# Redesigning a minibinder against a DUF222 domain-containing protein

The target was a DUF222 domain-containing protein from Intrasporangiaceae.

Target sequence: MTNASELLDRAAGHLHAAAHQVEKLGDLRDSLSLRAFAGQIRLNAAGLSGDPQPTDNQQVDWSIPEQLQAALDTLDEIPPLEGPPDLPMWAWHVADLVRSAKDIEAR

Starting minibinder: SDYLRRLARYFGIDVDANDEDTIYEKVIEEIEKTIEKAKWYIERSGPEDDPDRRQLIRILESLKIFKEMVEEELEEARRRRQ

All structures and changes in binding described here came from a computer's assessment of predicted interfaces, and none was measured.

## Binder helix 3 and its neighbours

The first mutant, p.Tyr41Ala/p.Arg54Lys/p.Phe66Leu, improved the modelled interface over the starting design. In binder helix 3, Leu66 kept the phenylalanine's contacts with target Leu43 and Trp90 but gave up His93. Binder Ala41 still touched target Leu32, and position 54 had no steady partner before or after. Elsewhere, binder Arg58 gained a salt bridge to target Asp96 and a hydrogen bond to Ser100, while nearing the like-charged Arg99. No single change could be credited, and all three were carried forward as the current lead.

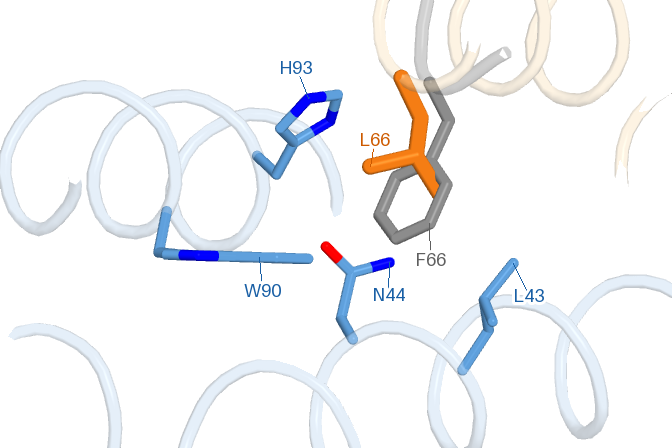
The p.Phe66Leu change, with the old side chain in gray, the new one in orange, and target Leu43, Trp90 and His93 in blue. Each close-up shows one of several predicted models, with close polar atoms joined by dashes; only those that persist from model to model count as bonds in the text.

With p.Tyr3Ala/p.Arg58Tyr/p.Ile65Asn, the modelled interface deteriorated sharply. Binder Tyr58 hydrogen-bonded to target Asp96 but, being uncharged, could not preserve the salt bridges to Asp96 and Asp103. Binder Ala3 retained only target Trp90, and Asn65 lost the isoleucine's packing against target Trp92 and His93. Any of these losses could have contributed, and the mutant was dropped.

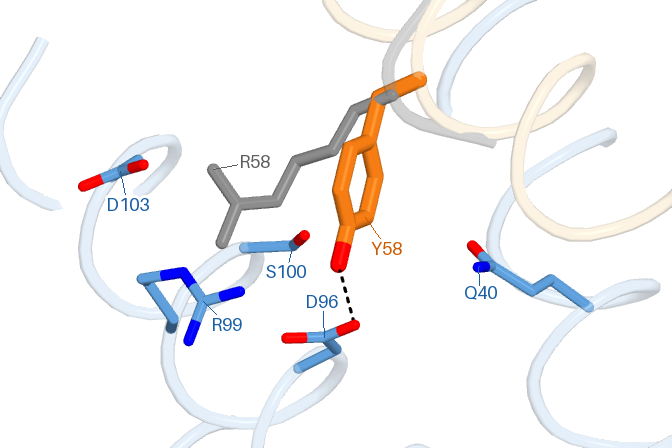
The p.Arg58Tyr change beside target Asp96, Arg99, Ser100 and Asp103.

The single change p.Ile59Leu was predicted to diminish binding greatly. In helix 3, binder Ile59 had rested against target Ala36, Phe37 and Gln40, whereas the mutant could not be placed reliably on the target. Leucine matches isoleucine in size but branches farther from the backbone, so shape may have mattered here as well as hydrophobicity. Ile59 stayed.

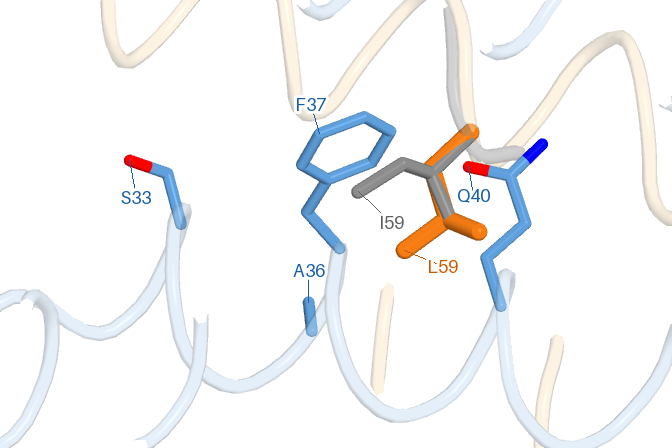
The p.Ile59Leu change with target Ala36, Phe37 and Gln40.

Mutant p.Leu66Asn was far inferior to the current lead by the score. Binder Leu66 had lain against target Leu43 and Trp90, and with asparagine no trustworthy arrangement of the complex emerged. A polar amide was probably a poor partner for these nonpolar side chains, since burying it sacrifices hydrogen bonds to water.

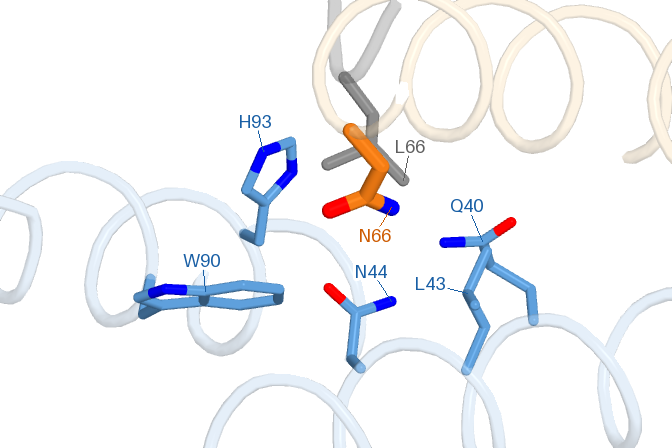
The p.Leu66Asn change near target Leu43, Trp90 and His93.

In binder helix 2, p.Ala41Leu left the modelled interface about as good as before. Alanine had packed against target Leu32, while leucine, despite its length, only grazed it. Extra bulk apparently offered nothing here, and the current lead kept Ala41.

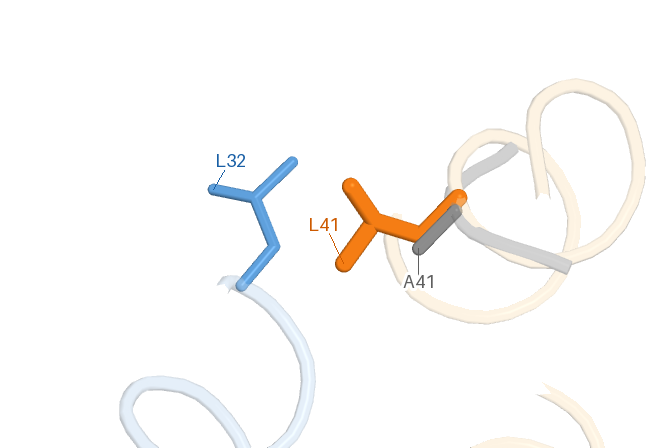
The p.Ala41Leu change opposite target Leu32.

Combining p.Pro51Trp/p.Arg58Asn/p.Ile65Gln caused a large deterioration in the modelled interface. Binder Trp51 spread across target Leu34, Asp103, Ile104 and Arg107, but the proline's backbone hydrogen bond to Arg107 disappeared. Binder Asn58 lacked the arginine's salt bridges, and Gln65 kept target Trp92 but not His93. The tryptophan's broader contact did not rescue the combination, although its own effect could not be separated from the rest.

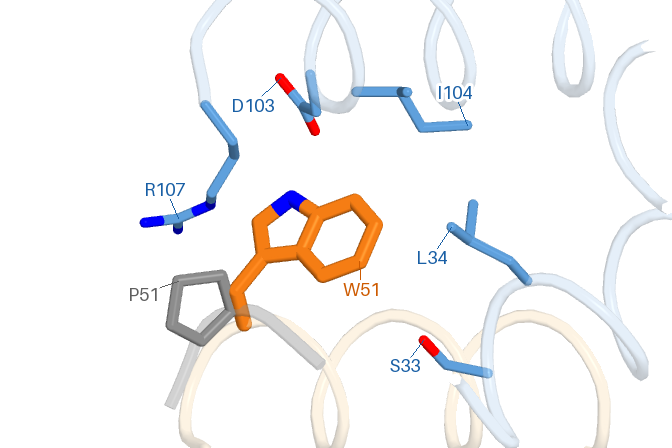
The p.Pro51Trp change among target Leu34, Asp103, Ile104 and Arg107.

## Binder helix 1 and the middle of helix 3

By the score, p.Tyr10Glu was greatly inferior to the current lead. Binder Tyr10, in helix 1, had covered target Arg42, Leu43 and Ala46, and the mutant yielded no dependable binding geometry. Although glutamate might have seemed a natural partner for that arginine, the result suggested that the aromatic ring's packing surface mattered more than an opposite charge.

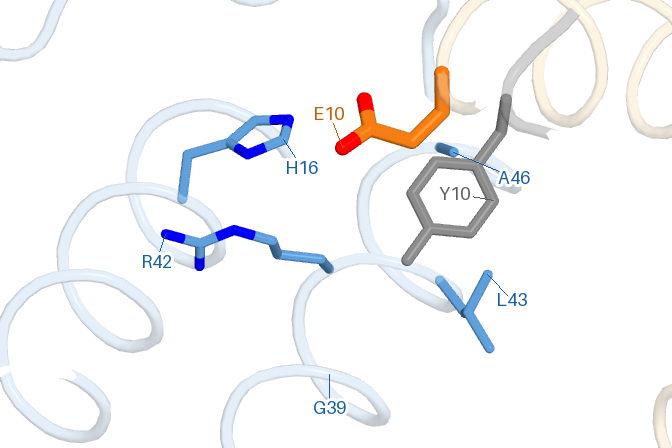
The p.Tyr10Glu change facing target Arg42, Leu43 and Ala46.

In helix 3, p.Ser62Arg was predicted to boost binding. Binder Ser62 had hydrogen-bonded to target Gln40 and Asp96. Arginine kept the bond to Gln40, added one to target Ser100, formed a salt bridge with Asp96 and lay along target Trp92, His93 and Leu97. Its long aliphatic stem and charged tip appeared to suit this mixed nonpolar and acidic surface. Nearby, binder Gln55 gained a hydrogen bond to target Ser100 as binder Arg58 lost its own. This mutant became the current lead.

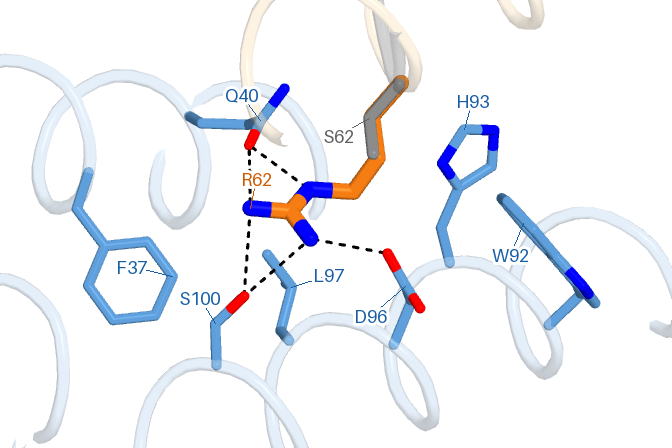
The p.Ser62Arg change amid target Gln40, Trp92, His93, Asp96, Leu97 and Ser100.

The modelled interface deteriorated with p.Leu7Glu. In helix 1, binder Leu7 had contacted target Ala46, Gly47 and Trp90. The mutant docked differently, its glutamate hydrogen-bonding to target Trp90 and touching Met89 and Asp86. Lost nonpolar packing and repulsion from that aspartate were plausible causes, although the altered docking made a purely local explanation uncertain.

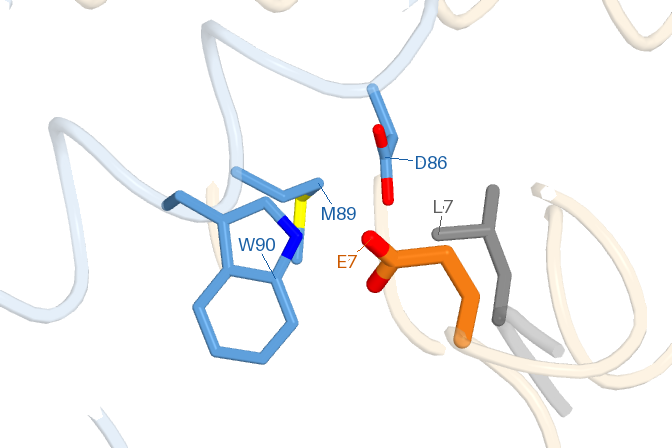
The p.Leu7Glu change near target Asp86, Met89 and Trp90, with the old binder overlaid on the new pose.

Together, p.Tyr3Ala/p.Arg6Gly/p.Arg62Ser were predicted to diminish binding substantially. Back as serine, binder position 62 retained only a hydrogen bond to target Gln40. Binder Gly6 lost the arginine's hydrogen bonds to the target backbone at Ala46 and Gly47, and Ala3 exchanged target Asp86 for Gly47. Glycine also tends to destabilize helices, so several causes were possible. The current lead stood.

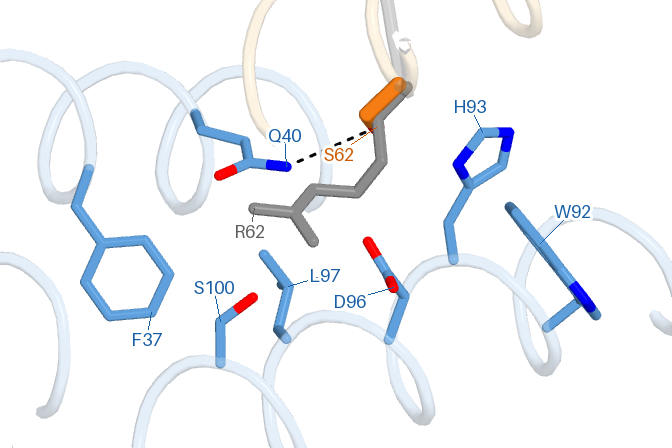
The p.Arg62Ser change with target Gln40, Trp92, Asp96 and Ser100.

## The surfaces around target Trp90 and Ser100

Mutant p.Leu66Tyr proved inferior by the score. Binder Tyr66 kept target Leu43, reached His93 and hydrogen-bonded to Asn44, but lost the leucine's contact with Trp90. Binder Leu7 also left that tryptophan, while binder Met69 moved onto it. The larger, more polar side chain may have disturbed the local packing more than its hydrogen bond could repay.

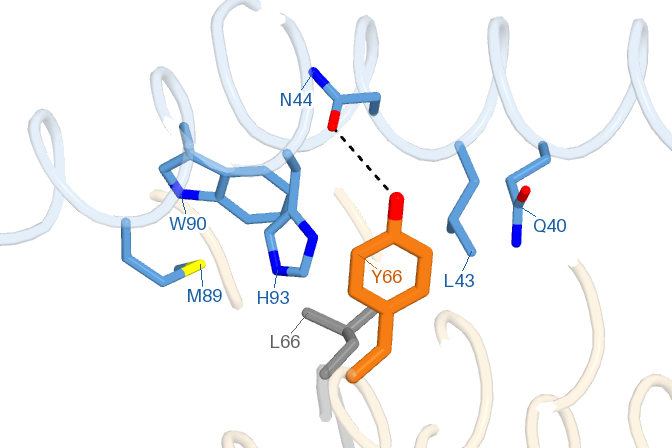
The p.Leu66Tyr change beside target Leu43, Asn44, Trp90 and His93.

With p.Leu7Lys/p.Pro51Gly/p.Leu56Met, the design was far inferior by the score. The binder sat differently, with its Lys7 against target Met89, away from the leucine's former partners. Binder Gly51 lost target Arg107, and Met56 merely brushed target Trp92 and Ala95, whereas Leu56 had met target Ser33. Which change drove the rearrangement remained unresolved, and none was kept.

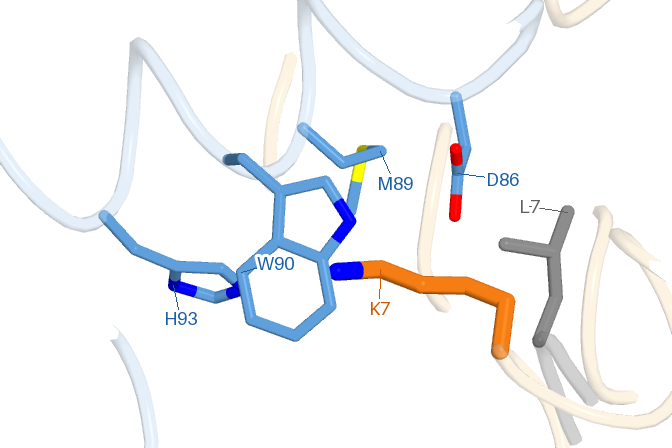
The p.Leu7Lys change near target Asp86, Met89 and Trp90, with the old binder superimposed on the new pose.

On its own, p.Arg58Thr was predicted to diminish binding. Binder Arg58 had formed salt bridges with target Asp96 and Asp103, while the short, neutral threonine scarcely reached target Ser100. Attraction to the acidic residues apparently outweighed the arginine's closeness to target Arg99, in keeping with the earlier combinations that removed it.

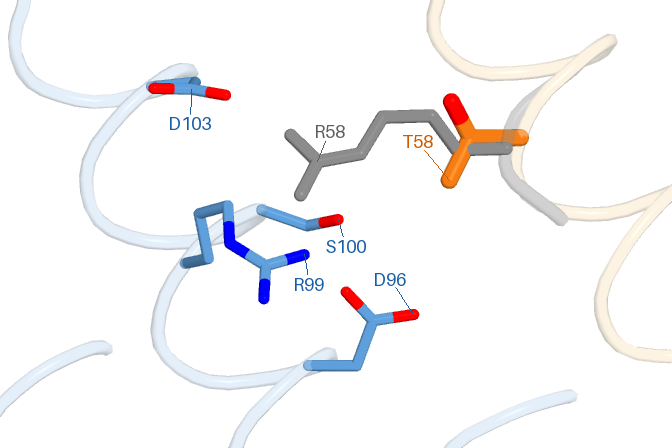
The p.Arg58Thr change opposite target Asp96, Arg99, Ser100 and Asp103.

Mutant p.Tyr3His/p.Ile65Phe/p.Leu66Phe made the modelled interface deteriorate severely. Binder His3 traded target Asp86 for Gly47, binder Phe65 traded target Trp92 for Met89, and binder Phe66 added target His93. Binder Leu7 again lost target Trp90. The adjacent new rings may have been crowded, but the contacts did not clearly explain so large a decline.

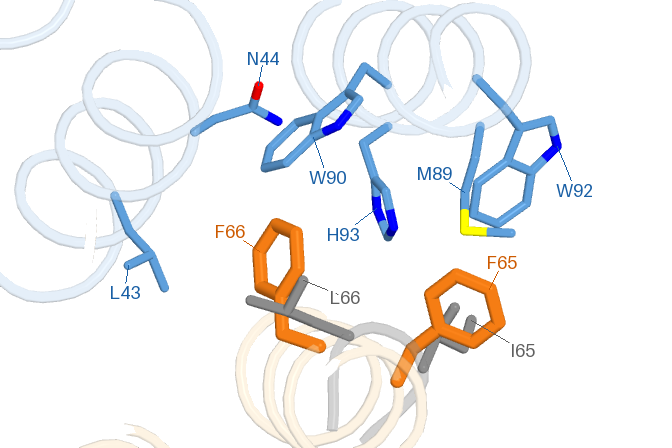
The p.Ile65Phe/p.Leu66Phe changes with target Leu43, Met89, Trp90, Trp92 and His93.

Early in helix 3, p.Gln55Leu was superior to the current lead by the score. Binder Gln55 had hydrogen-bonded to target Ser100 and touched Ile104, whereas leucine nestled against target Ser33, Phe37 and Ile104. Elsewhere, binder Arg62 gained a hydrogen bond to the backbone of target Asp96, binder Met69 met target Trp90, and binder Arg58 lost its salt bridge to target Asp103. Covering nonpolar surface seemed worth more than the polar contacts surrendered, and Leu55 joined the current lead.

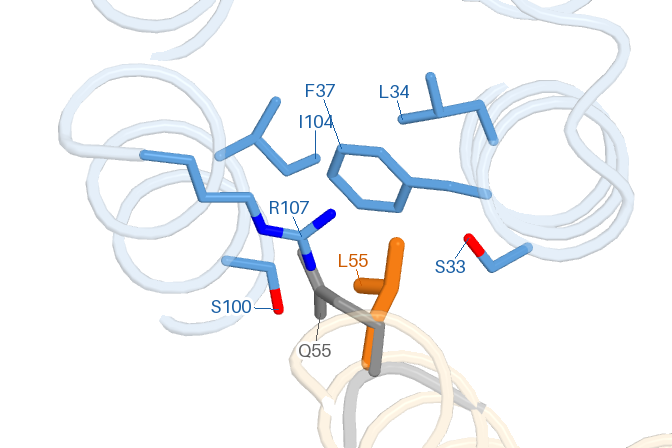
The p.Gln55Leu change among target Ser33, Phe37, Ser100 and Ile104.

In helix 1, p.Tyr3Phe was predicted to leave binding essentially unchanged. Binder Phe3 preserved the tyrosine's packing against target Asp86 and Trp90, though not Gly47, which suggested that the hydroxyl group contributed little. Tyr3 was retained.

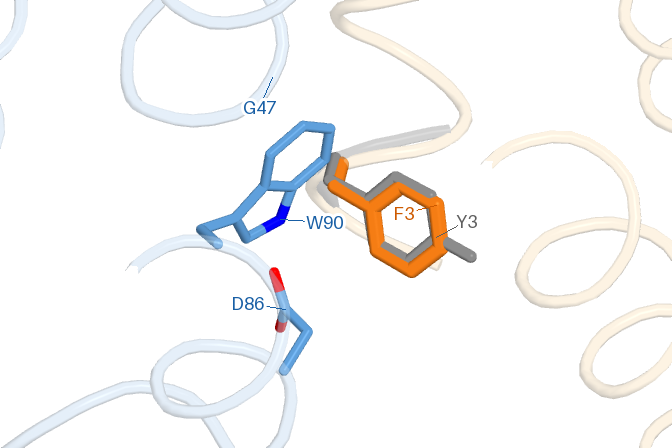
The p.Tyr3Phe change beside target Gly47, Asp86 and Trp90.

## The whole interface

The best design carried p.Tyr41Ala/p.Arg54Lys/p.Gln55Leu/p.Ser62Arg/p.Phe66Leu. It was far superior to the starting design by the score, and its interface was predicted with confidence.

Final minibinder: SDYLRRLARYFGIDVDANDEDTIYEKVIEEIEKTIEKAKWAIERSGPEDDPDRKLLIRILERLKILKEMVEEELEEARRRRQ

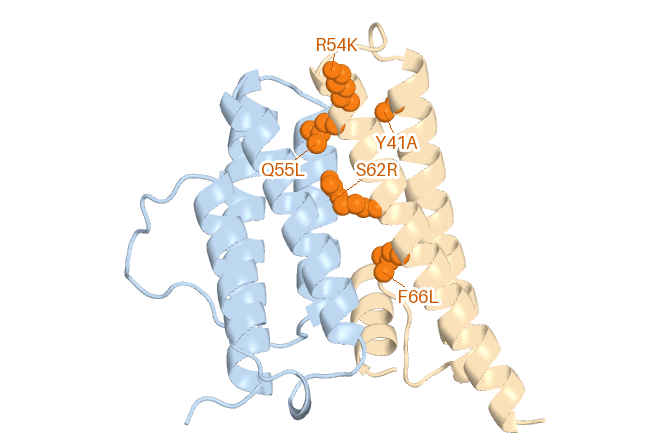
The final complex, with the target in pale blue, the binder in pale orange and the side chains that differ from the start as orange spheres.

The predictions favoured a binder that engaged this target through helices 1 and 3. In helix 1, they preferred leucine at position 7 and tyrosine at 10, and accepted tyrosine or phenylalanine at 3. In helix 3, they favoured nonpolar side chains of particular shapes: Leu55 and Ile59 against target Phe37, and Leu66 against target Leu43 and Trp90. Alongside these, they called for long, positive side chains, with binder Arg58 and Arg62 reaching target Asp96. Binder Arg6, Pro51 and Ile65 seemed worth keeping, although they were changed only in combinations.

The changes to avoid, according to the predictions, were acidic residues at binder positions 7 and 10, short neutral residues at 58 and 62, asparagine or tyrosine at 66, and even the seemingly conservative leucine at 59.